User: The target is a probable thymidylate kinase from Candidatus Micrarchaeota, possibly a single domain of it. The binder is a 65-residue minibinder.
Target: MLIVFEGIDGCGKETQIKLLKEKLGAVVLKYPTKNNRTLNDYLEKKISIDPKALFLLFLDDITEDQKSIKKALAENKYVILDRYIFSTIAYELDSFSYSEAKQIVEKKNLLKPDMVILLDIDEKTSQERKSKQKKLDRYEENAEYLKKVRNVFLKLFEERFLTPSWHKIDARKDIASVQADLVQLFM
Starting binder: MSQDQRDQIFVAGLIRRVQRILAGYLAAGDPMDQSLIEAHRKAIRQLQAHYRSLERRRKAKEAAQ

Folding the sequences together gives this model.
Amino acid sequence: MLIVFEGIDGCGKETQIKLLKEKLGAVVLKYPTKNNRTLNDYLEKKISIDPKALFLLFLDDITEDQKSIKKALAENKYVILDRYIFSTIAYELDSFSYSEAKQIVEKKNLLKPDMVILLDIDEKTSQERKSKQKKLDRYEENAEYLKKVRNVFLKLFEERFLTPSWHKIDARKDIASVQADLVQLFM
Amino acid sequence: MSQDQRDQIFVAGLIRRVQRILAGYLAAGDPMDQSLIEAHRKAIRQLQAHYRSLERRRKAKEAAQ
């Protein structure tokens, strides 16, 4: 069973995945992969490239890693992806239109999730949780960006993009309440 | 090895990766991919200019010594 977790920064995805992994005996893969995180760090610090090419670099990362997902699925009852192509569509807002980005992803014939879980928070909650880690991230521009990213996730959810099994969970709640909602999906 | 040399090696690898992705779209020959092809060509030009900027900076530093 292929399960994808999505949500904006500060949604508590890492904590919830850790708890669910232990309960299900799941294996977890994370996107972007380590190599593409290193790449993105360099680009953020040193040079800006064309946003469309950046989108495709992140999509290629996932495309090339399909064999790892297939192997995990062959060896495990549950496979959790910490982000997938939905993050690529939602975060790369300056690249392609929403419609174009969906068409590009569909053409790749990637493994379709059996379930997508959207841990939904607003931009205010994201910034409150993140401000405890880094006080310098207070710009309204970041809030507007996170609001746009969230709206793309909500649109993908409403459209049931790539899978009919989407679940939106209010992740403003405490850790135990969110985990209780998650566990019910597997009962 | 200097930081500029390390960055040149990294950027050269990135250029090759973008060229490989571009080559895949060109081989497929789908007319719907034209904007994707142009985006990759533009990115390659940007990365190549960056690579040469790192090279110029390294050579200027060596000449000042």
How does the starting design sit?

Advisor: Every pose and every verdict on binding here comes from computation, not from an experiment. In the model, two binder helices joined by a loop lie against the target. On helix 1, F10 packs on target T38, L39 and Y42, L14 on L39 and V18 on L57. Around them, D7 pairs with target K46, R17 with D60 and R20 with E64. In the loop, D30 and D33 both pair with target K107. On helix 2, L36 packs on target L56, F96 and I104, K42 pairs with D50, Q46 and L47 pack on I49, and H50 hydrogen-bonds to Y42.

User: Take R17S/A39Y, one mutation on each helix. Is its predicted binding stronger than that of the working design?

Advisor: R17 hydrogen-bonds to target N36 and pairs with D60, while A39 packs on K52. The answer is no: predicted binding weakens by a large margin, and the working design stays. The model settles on no reliable pose, so the new contacts can't be read. A plausible factor is that serine has no charge to offer D60.

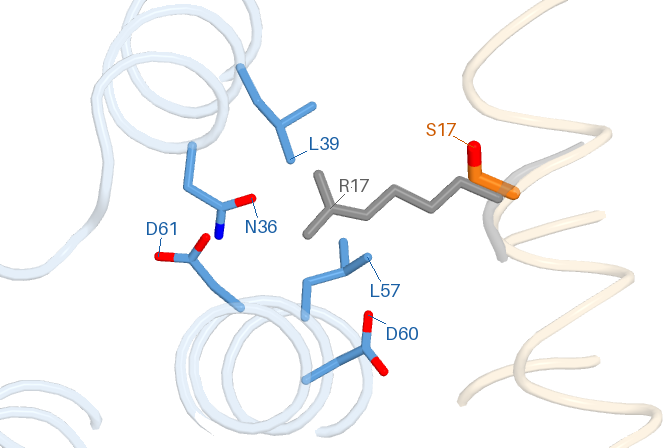
Close-up of R17S laid onto the earlier design's pose, old side chain gray, new one orange, and target N36, L39, L57, D60 and D61 blue. Only one of the repeated predictions is pictured each time, with dashes for its possible hydrogen bonds; a bond that most other predictions lack is treated as absent in the text.

User: Next, R20N/Q46F. For predicted binding to the target, an upgrade or a downgrade?

Advisor: R20, on helix 1, pairs with target E64. Q46, on helix 2, packs on I49 and hydrogen-bonds to the backbone of D50. The prediction is a downgrade, so neither mutation is kept. F46 still packs on I49, but N20 holds nothing steadily. The pose shifts too: R17 takes over E64, while D7 loses Y42 and K46. Phenylalanine's side chain can't hydrogen-bond, which probably contributes.

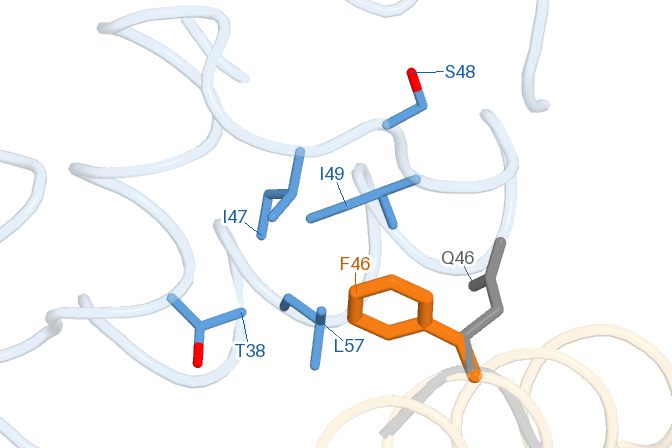
Close-up of Q46F, the old binder laid onto the new pose, with target T38, I47, S48, I49 and L57.

User: What verdict would you give F10T/I21K, both on helix 1?

Advisor: F10 packs on target T38, L39 and Y42, and I21 packs on D60. The verdict is unfavourable: predicted binding goes down, and the working design is unchanged. T10 reaches only Y42, and K21 still packs on D60. Salt bridges from D7 to K46 and from D30 and D33 to K107 also vanish. Threonine is smaller and more polar than phenylalanine, so lost hydrophobic packing is a likely reason.

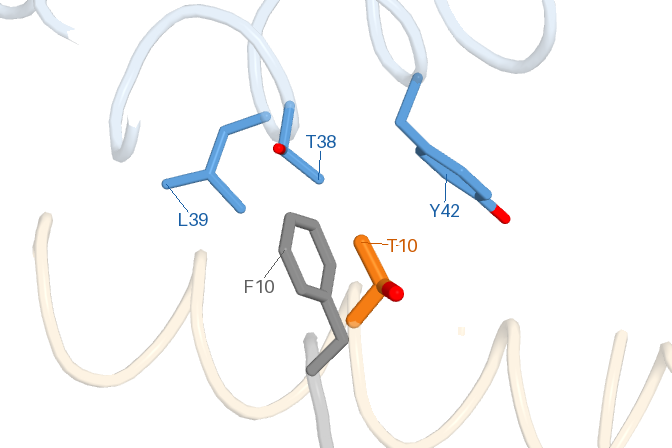
Close-up of F10T with target T38, L39 and Y42.

User: Now S35E/A49R, both on helix 2. Is predicted binding preserved?

Advisor: S35 only grazes target F96, and A49 has no steady contact. Binding is predicted to be preserved and improved, so both mutations are carried forward. E35 packs on K52 and forms a salt bridge with it, despite sitting near the like-charged E100. R49 still touches nothing steadily. The new charge pair with K52 is the likelier source of the gain, though the two mutations aren't separated.

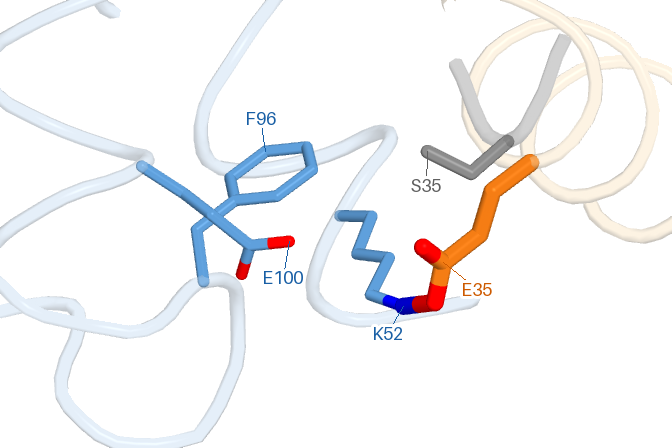
Close-up of S35E with target K52, F96 and E100.

User: With E35 and R49 in place, try I21K/H40N. Is predicted binding up, down, or flat?

Advisor: I21, on helix 1, packs on target L57 and D60; H40, on helix 2, packs on L56. Predicted binding goes up, and the working design now has K21 and N40. K21 pairs with both D60 and E64, while N40 hardly meets A53 and L56. R17 and R20 give up their salt bridges with D60. A lysine among acids makes sense, but the gain can't be assigned to either mutation.

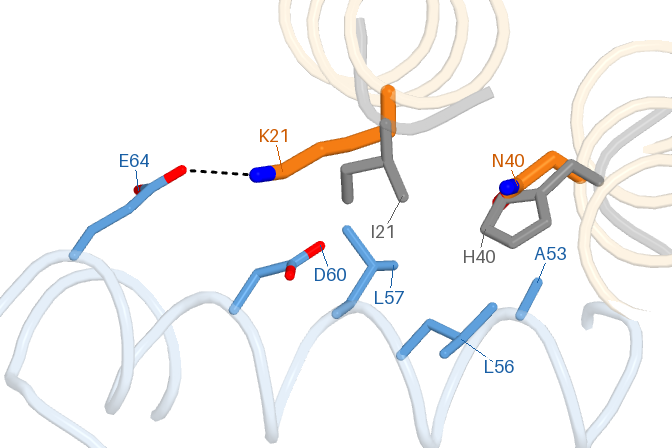
Close-up of I21K and H40N with target A53, L56, L57, D60 and E64.

User: What about E35S/N40H, which puts the starting residues back at both helix 2 positions? Is it predicted to bind better than the working design?

Advisor: E35 packs on target K52 and F96 and pairs with K52; N40 makes only slight contact. No, binding is predicted to be much weaker, and E35 and N40 stay. S35 keeps a hydrogen bond to K52, and H40 packs on L56 again, but K42 loses its salt bridge with D50. Serine's lack of charge opposite K52 is a reasonable part of the explanation.

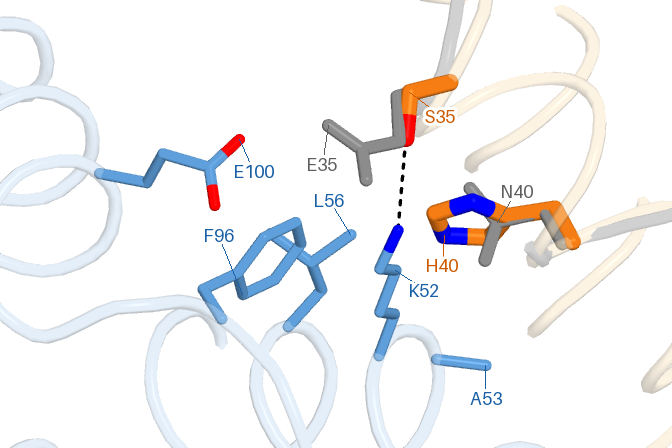
Close-up of E35S and N40H with target K52, A53, L56, F96 and E100.

User: F10L/Q46R: a predicted upgrade or a downgrade?

Advisor: F10 packs on target T38, L39 and Y42 from helix 1. Q46, on helix 2, packs on I49 and hydrogen-bonds to the backbone of D50. It's a downgrade, and a large one by prediction, so the working design holds. With no dependable pose, there are no new contacts to interpret, and nothing shows which mutation does the harm.

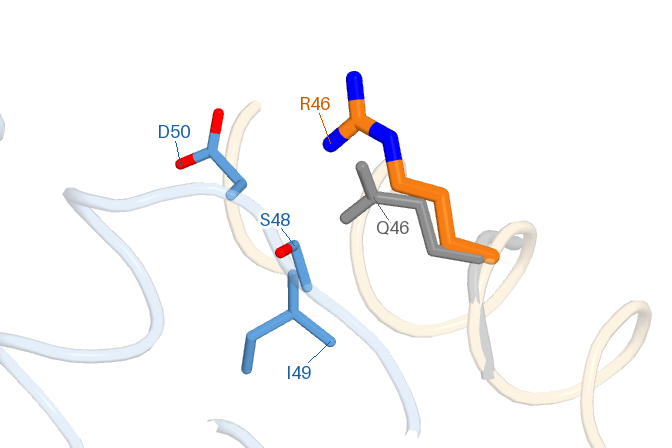
Close-up of Q46R laid onto the earlier design's pose, with target S48, I49 and D50.

User: And your verdict on E35R/L47F, on helix 2?

Advisor: E35 pairs with target K52 and also packs on F96, and L47 packs on I49. Unfavourable: predicted binding drops sharply, and both mutations are left out. R35 now sits near the like-charged K52 and pairs with E100 instead, while F47 packs on T38. The whole pose shifts, and D7 trades Y42 and K46 for R37. Reversing the charge facing K52 probably hurts, but L47F may share the blame.

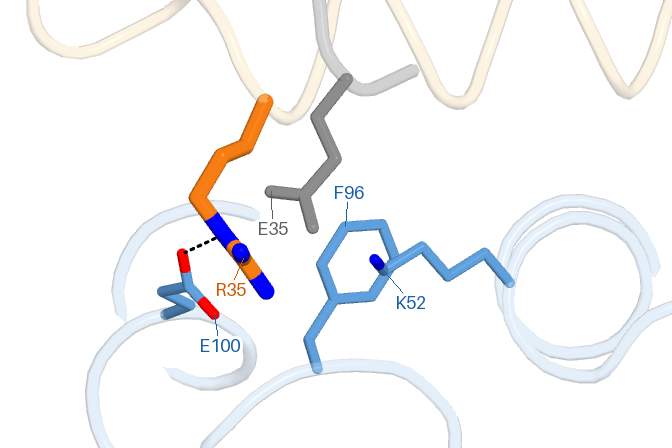
Close-up of E35R with target K52, F96 and E100.

User: R17E/V18Q, on helix 1. Is predicted binding preserved?

Advisor: R17 hydrogen-bonds to target N36 and packs on L57, where V18 packs as well. No, it's greatly reduced in the prediction, and R17 and V18 remain. E17 lies near the like-charged E64, and Q18 scarcely meets L57. R20 does pair with E64, and L36 gains I104, without rescuing the design. An acid near an acid, plus a polar residue against a leucine, is a likely cause.

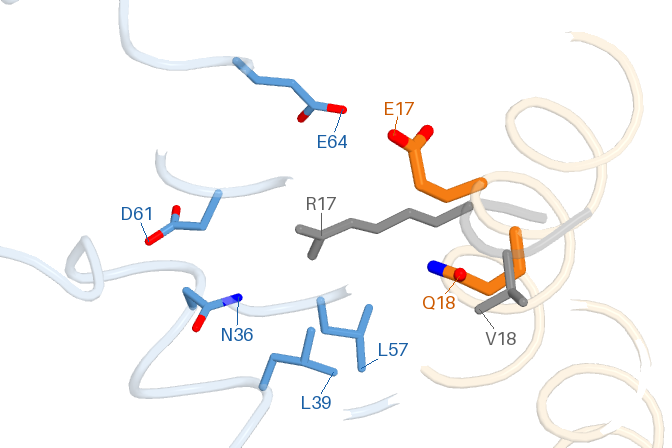
Close-up of R17E and V18Q with target N36, L39, L57, D61 and E64.

User: L14W/H50E, one on each helix: is predicted binding up, down, or flat?

Advisor: L14 packs on target L39 and L57. H50 hydrogen-bonds to Y42 and packs on Y42 and I47. Down, by a wide margin in the prediction, so the working design is untouched. Yet W14 keeps both leucines and adds N35, and E50 keeps all of H50's contacts. Elsewhere, D7 loses K46, and R17 and V18 lose L57. The larger tryptophan may disturb its neighbours, but the contacts don't fully explain so big a drop.

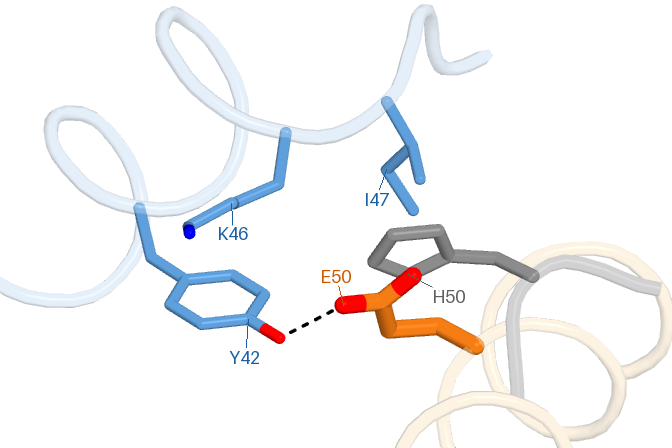
Close-up of H50E with target Y42, K46 and I47.

User: Is Q3E/K21I, on helix 1, predicted to bind more strongly than the working design?

Advisor: Q3 has no steady contact, and K21 pairs with target D60 and E64. Yes, the prediction is for tighter binding, and the working design takes on E3 and returns to I21. E3 forms a salt bridge with K46, and I21 packs on L57 and D60. R17 regains its salt bridge with D60 and adds a hydrogen bond to the backbone of L57. An acid facing K46 is sensible chemistry, but the credit is shared.

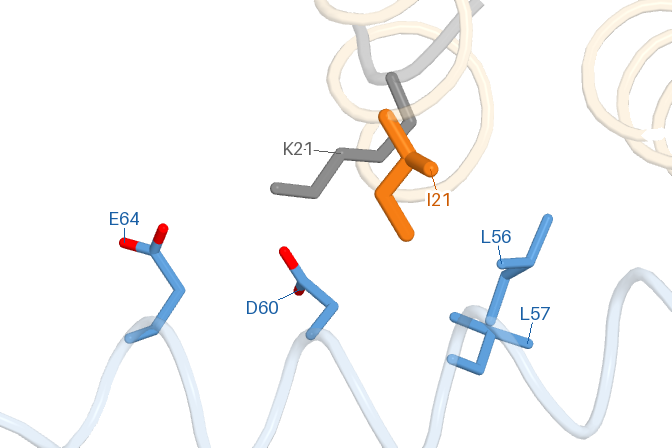
Close-up of K21I with target L56, L57, D60 and E64.

User: From there, F10Y/L54A: a predicted upgrade or a downgrade?

Advisor: F10, on helix 1, packs on target T38, L39 and Y42, while L54, on helix 2, only brushes Y42. A downgrade is predicted, and neither mutation stays. Y10 keeps L39 and Y42 but loses T38, and A54 touches nothing steadily. R17 also loses D60 and the backbone of L57. Tyrosine's added polarity may suit this hydrophobic spot less well.

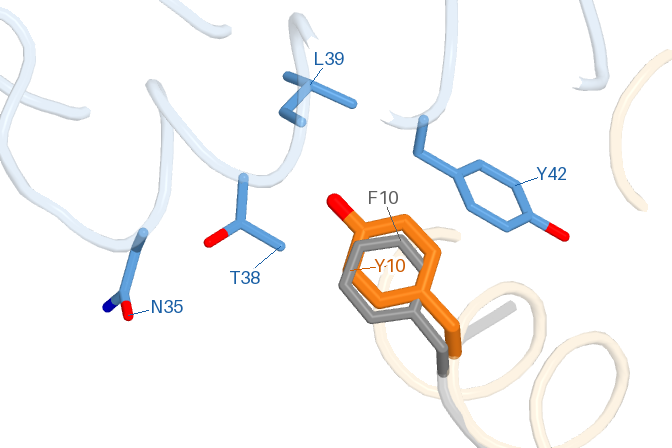
Close-up of F10Y with target N35, T38, L39 and Y42.

User: What verdict for D7Y/E35A?

Advisor: D7, on helix 1, packs on target Y42 and pairs with K46; E35, on helix 2, pairs with K52. Unfavourable: predicted binding goes down, and both acids stay. Y7 packs on Y42 and K46 and hydrogen-bonds to the backbone of K46, but A35 has no steady contact. E3 loses its salt bridge with K46 as well. Removing two negative charges that face lysines is the probable cost.

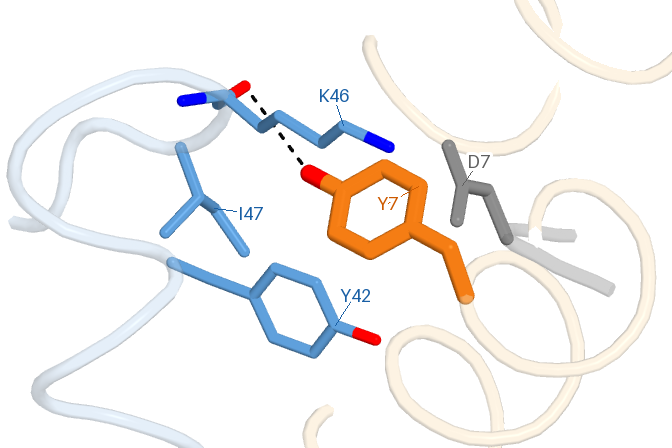
Close-up of D7Y with target Y42, K46 and I47.

User: Is predicted binding preserved in D33F/L54A?

Advisor: D33, in the loop, pairs with target K107, and L54 on helix 2 has only a faint contact with Y42. No, it's reduced in the prediction, and the working design stands. Neither F33 nor A54 makes a steady contact. M32 packs on K107, but H50 loses Y42. Phenylalanine can't replace the charge opposite K107, a likely factor.

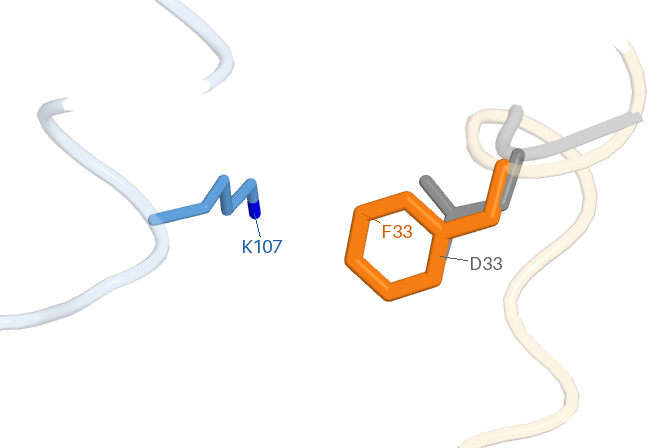
Close-up of D33F with target K107.

User: D33W/Q46W. Is predicted binding up, down, or flat?

Advisor: D33 pairs with target K107 from the loop. On helix 2, Q46 packs on I49 and hydrogen-bonds to the backbone of D50. Down, and far down by prediction, so both residues are retained. W33 packs on I104 and K107; W46 packs on I49 and hydrogen-bonds to the backbone of S48 instead. The extra aromatic surface apparently doesn't make up for the lost salt bridge and the lost bond to D50.

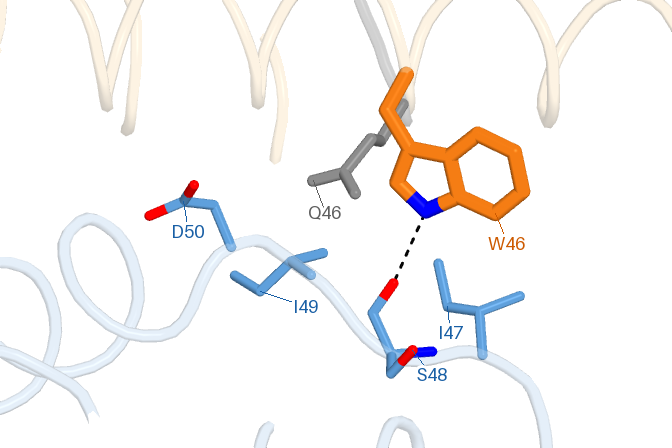
Close-up of Q46W with target I47, S48, I49 and D50.

User: Does the prediction for Y25L/H50F beat the working design?

Advisor: Y25, on helix 1, packs on target L56. H50, on helix 2, hydrogen-bonds to Y42 and packs on Y42 and I47. No, weaker binding is predicted, and neither mutation is adopted. L25 hardly reaches L56. F50 packs on Y42, K46 and I47 but can't make the hydrogen bond from its side chain, which may matter here.

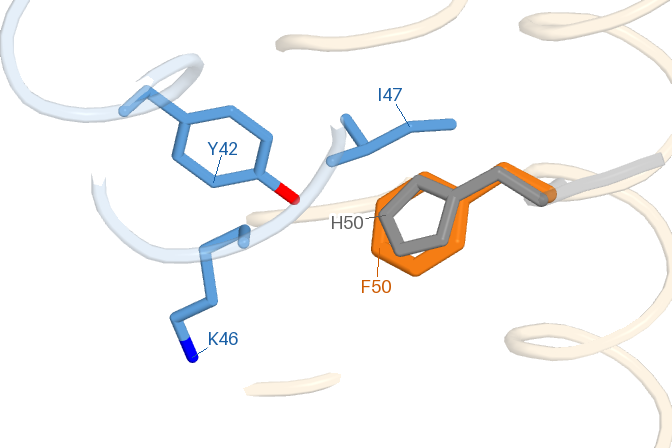
Close-up of H50F with target Y42, K46 and I47.

User: R17G/L54W: a predicted upgrade or a downgrade?

Advisor: R17, on helix 1, pairs with target D60, hydrogen-bonds to N36 and the backbone of L57, and packs on L57. L54, on helix 2, barely meets Y42. The prediction is a downgrade, and the working design keeps both residues. W54 gains packing on Y42, K46 and I47, but G17 has no steady contact. Glycine has no side chain to replace arginine's several contacts, the likeliest reason.

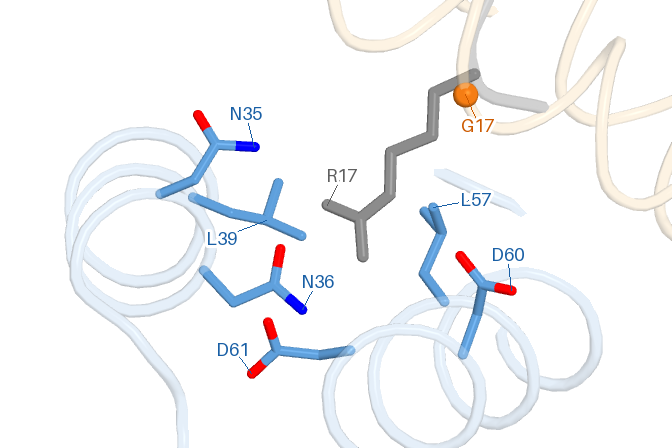
Close-up of R17G with target N35, N36, L39, L57, D60 and D61.

User: And F10M/L14I, on helix 1?

Advisor: F10 packs on target T38, L39 and Y42, and L14 on L39 and L57. Neutral: predicted binding is about flat, so the working design isn't replaced. M10 keeps only Y42, while I14 packs on L39 and L43. R17 also loses D60 and the backbone of L57. Those losses would suggest a weaker design, so the contacts don't explain the tie. Both new residues are at least still hydrophobic.

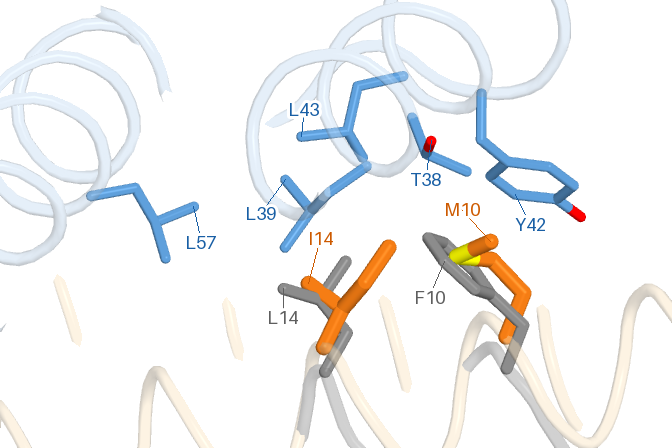
Close-up of F10M and L14I with target T38, L39, Y42, L43 and L57.

User: Which design is best overall?

Advisor: The working design carrying Q3E, S35E, H40N and A49R, with I21 as it was at the start. It is predicted to bind far better than the starting design.
Best design: MSEDQRDQIFVAGLIRRVQRILAGYLAAGDPMDQELIEANRKAIRQLQRHYRSLERRRKAKEAAQ

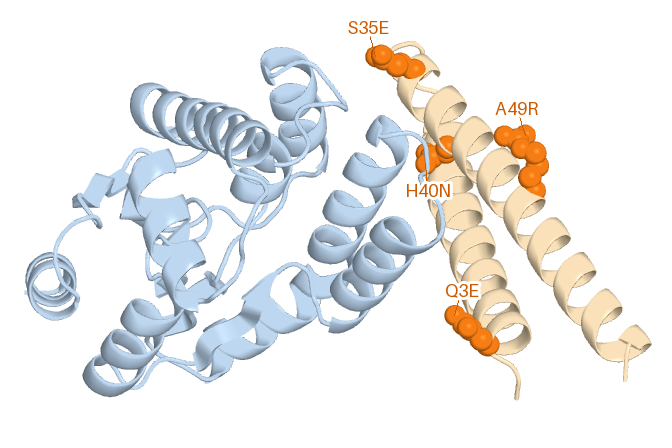
The whole final complex, target pale blue and binder pale orange, with the side chains that differ from the start as orange spheres.

User: So what does this target want from a binder?

Advisor: The predictions favor acids facing the target's lysines: E3 and D7 near K46, E35 by K52, and D30 and D33 by K107. Every replacement tried at 7, 33 or 35 in the working design lowers predicted binding, though always alongside another mutation. Opposite the target's acids they favor basic residues, above all R17 near D60; serine, glutamate and glycine all fare worse there. Position 21 is less clear, since both isoleucine and lysine appear in improved designs.

Between the charges, the target's T38, L39, Y42 and L57 call for hydrophobic side chains at binder positions 10, 14 and 18. F10 is the safest choice: threonine, leucine and tyrosine come with losses, and methionine ties when paired with I14. On helix 2, keep L36 against L56, F96 and I104, Q46 against I49 and the backbone of D50, and H50 against Y42. Phenylalanine, arginine and tryptophan at 46 all go with weaker predictions, as do glutamate and phenylalanine at 50.

Avoid placing like charges together, and avoid giving up a polar or charged contact just to gain aromatic surface. Because the mutations come in pairs, treat each of these preferences as a lead, not as proof about a single residue.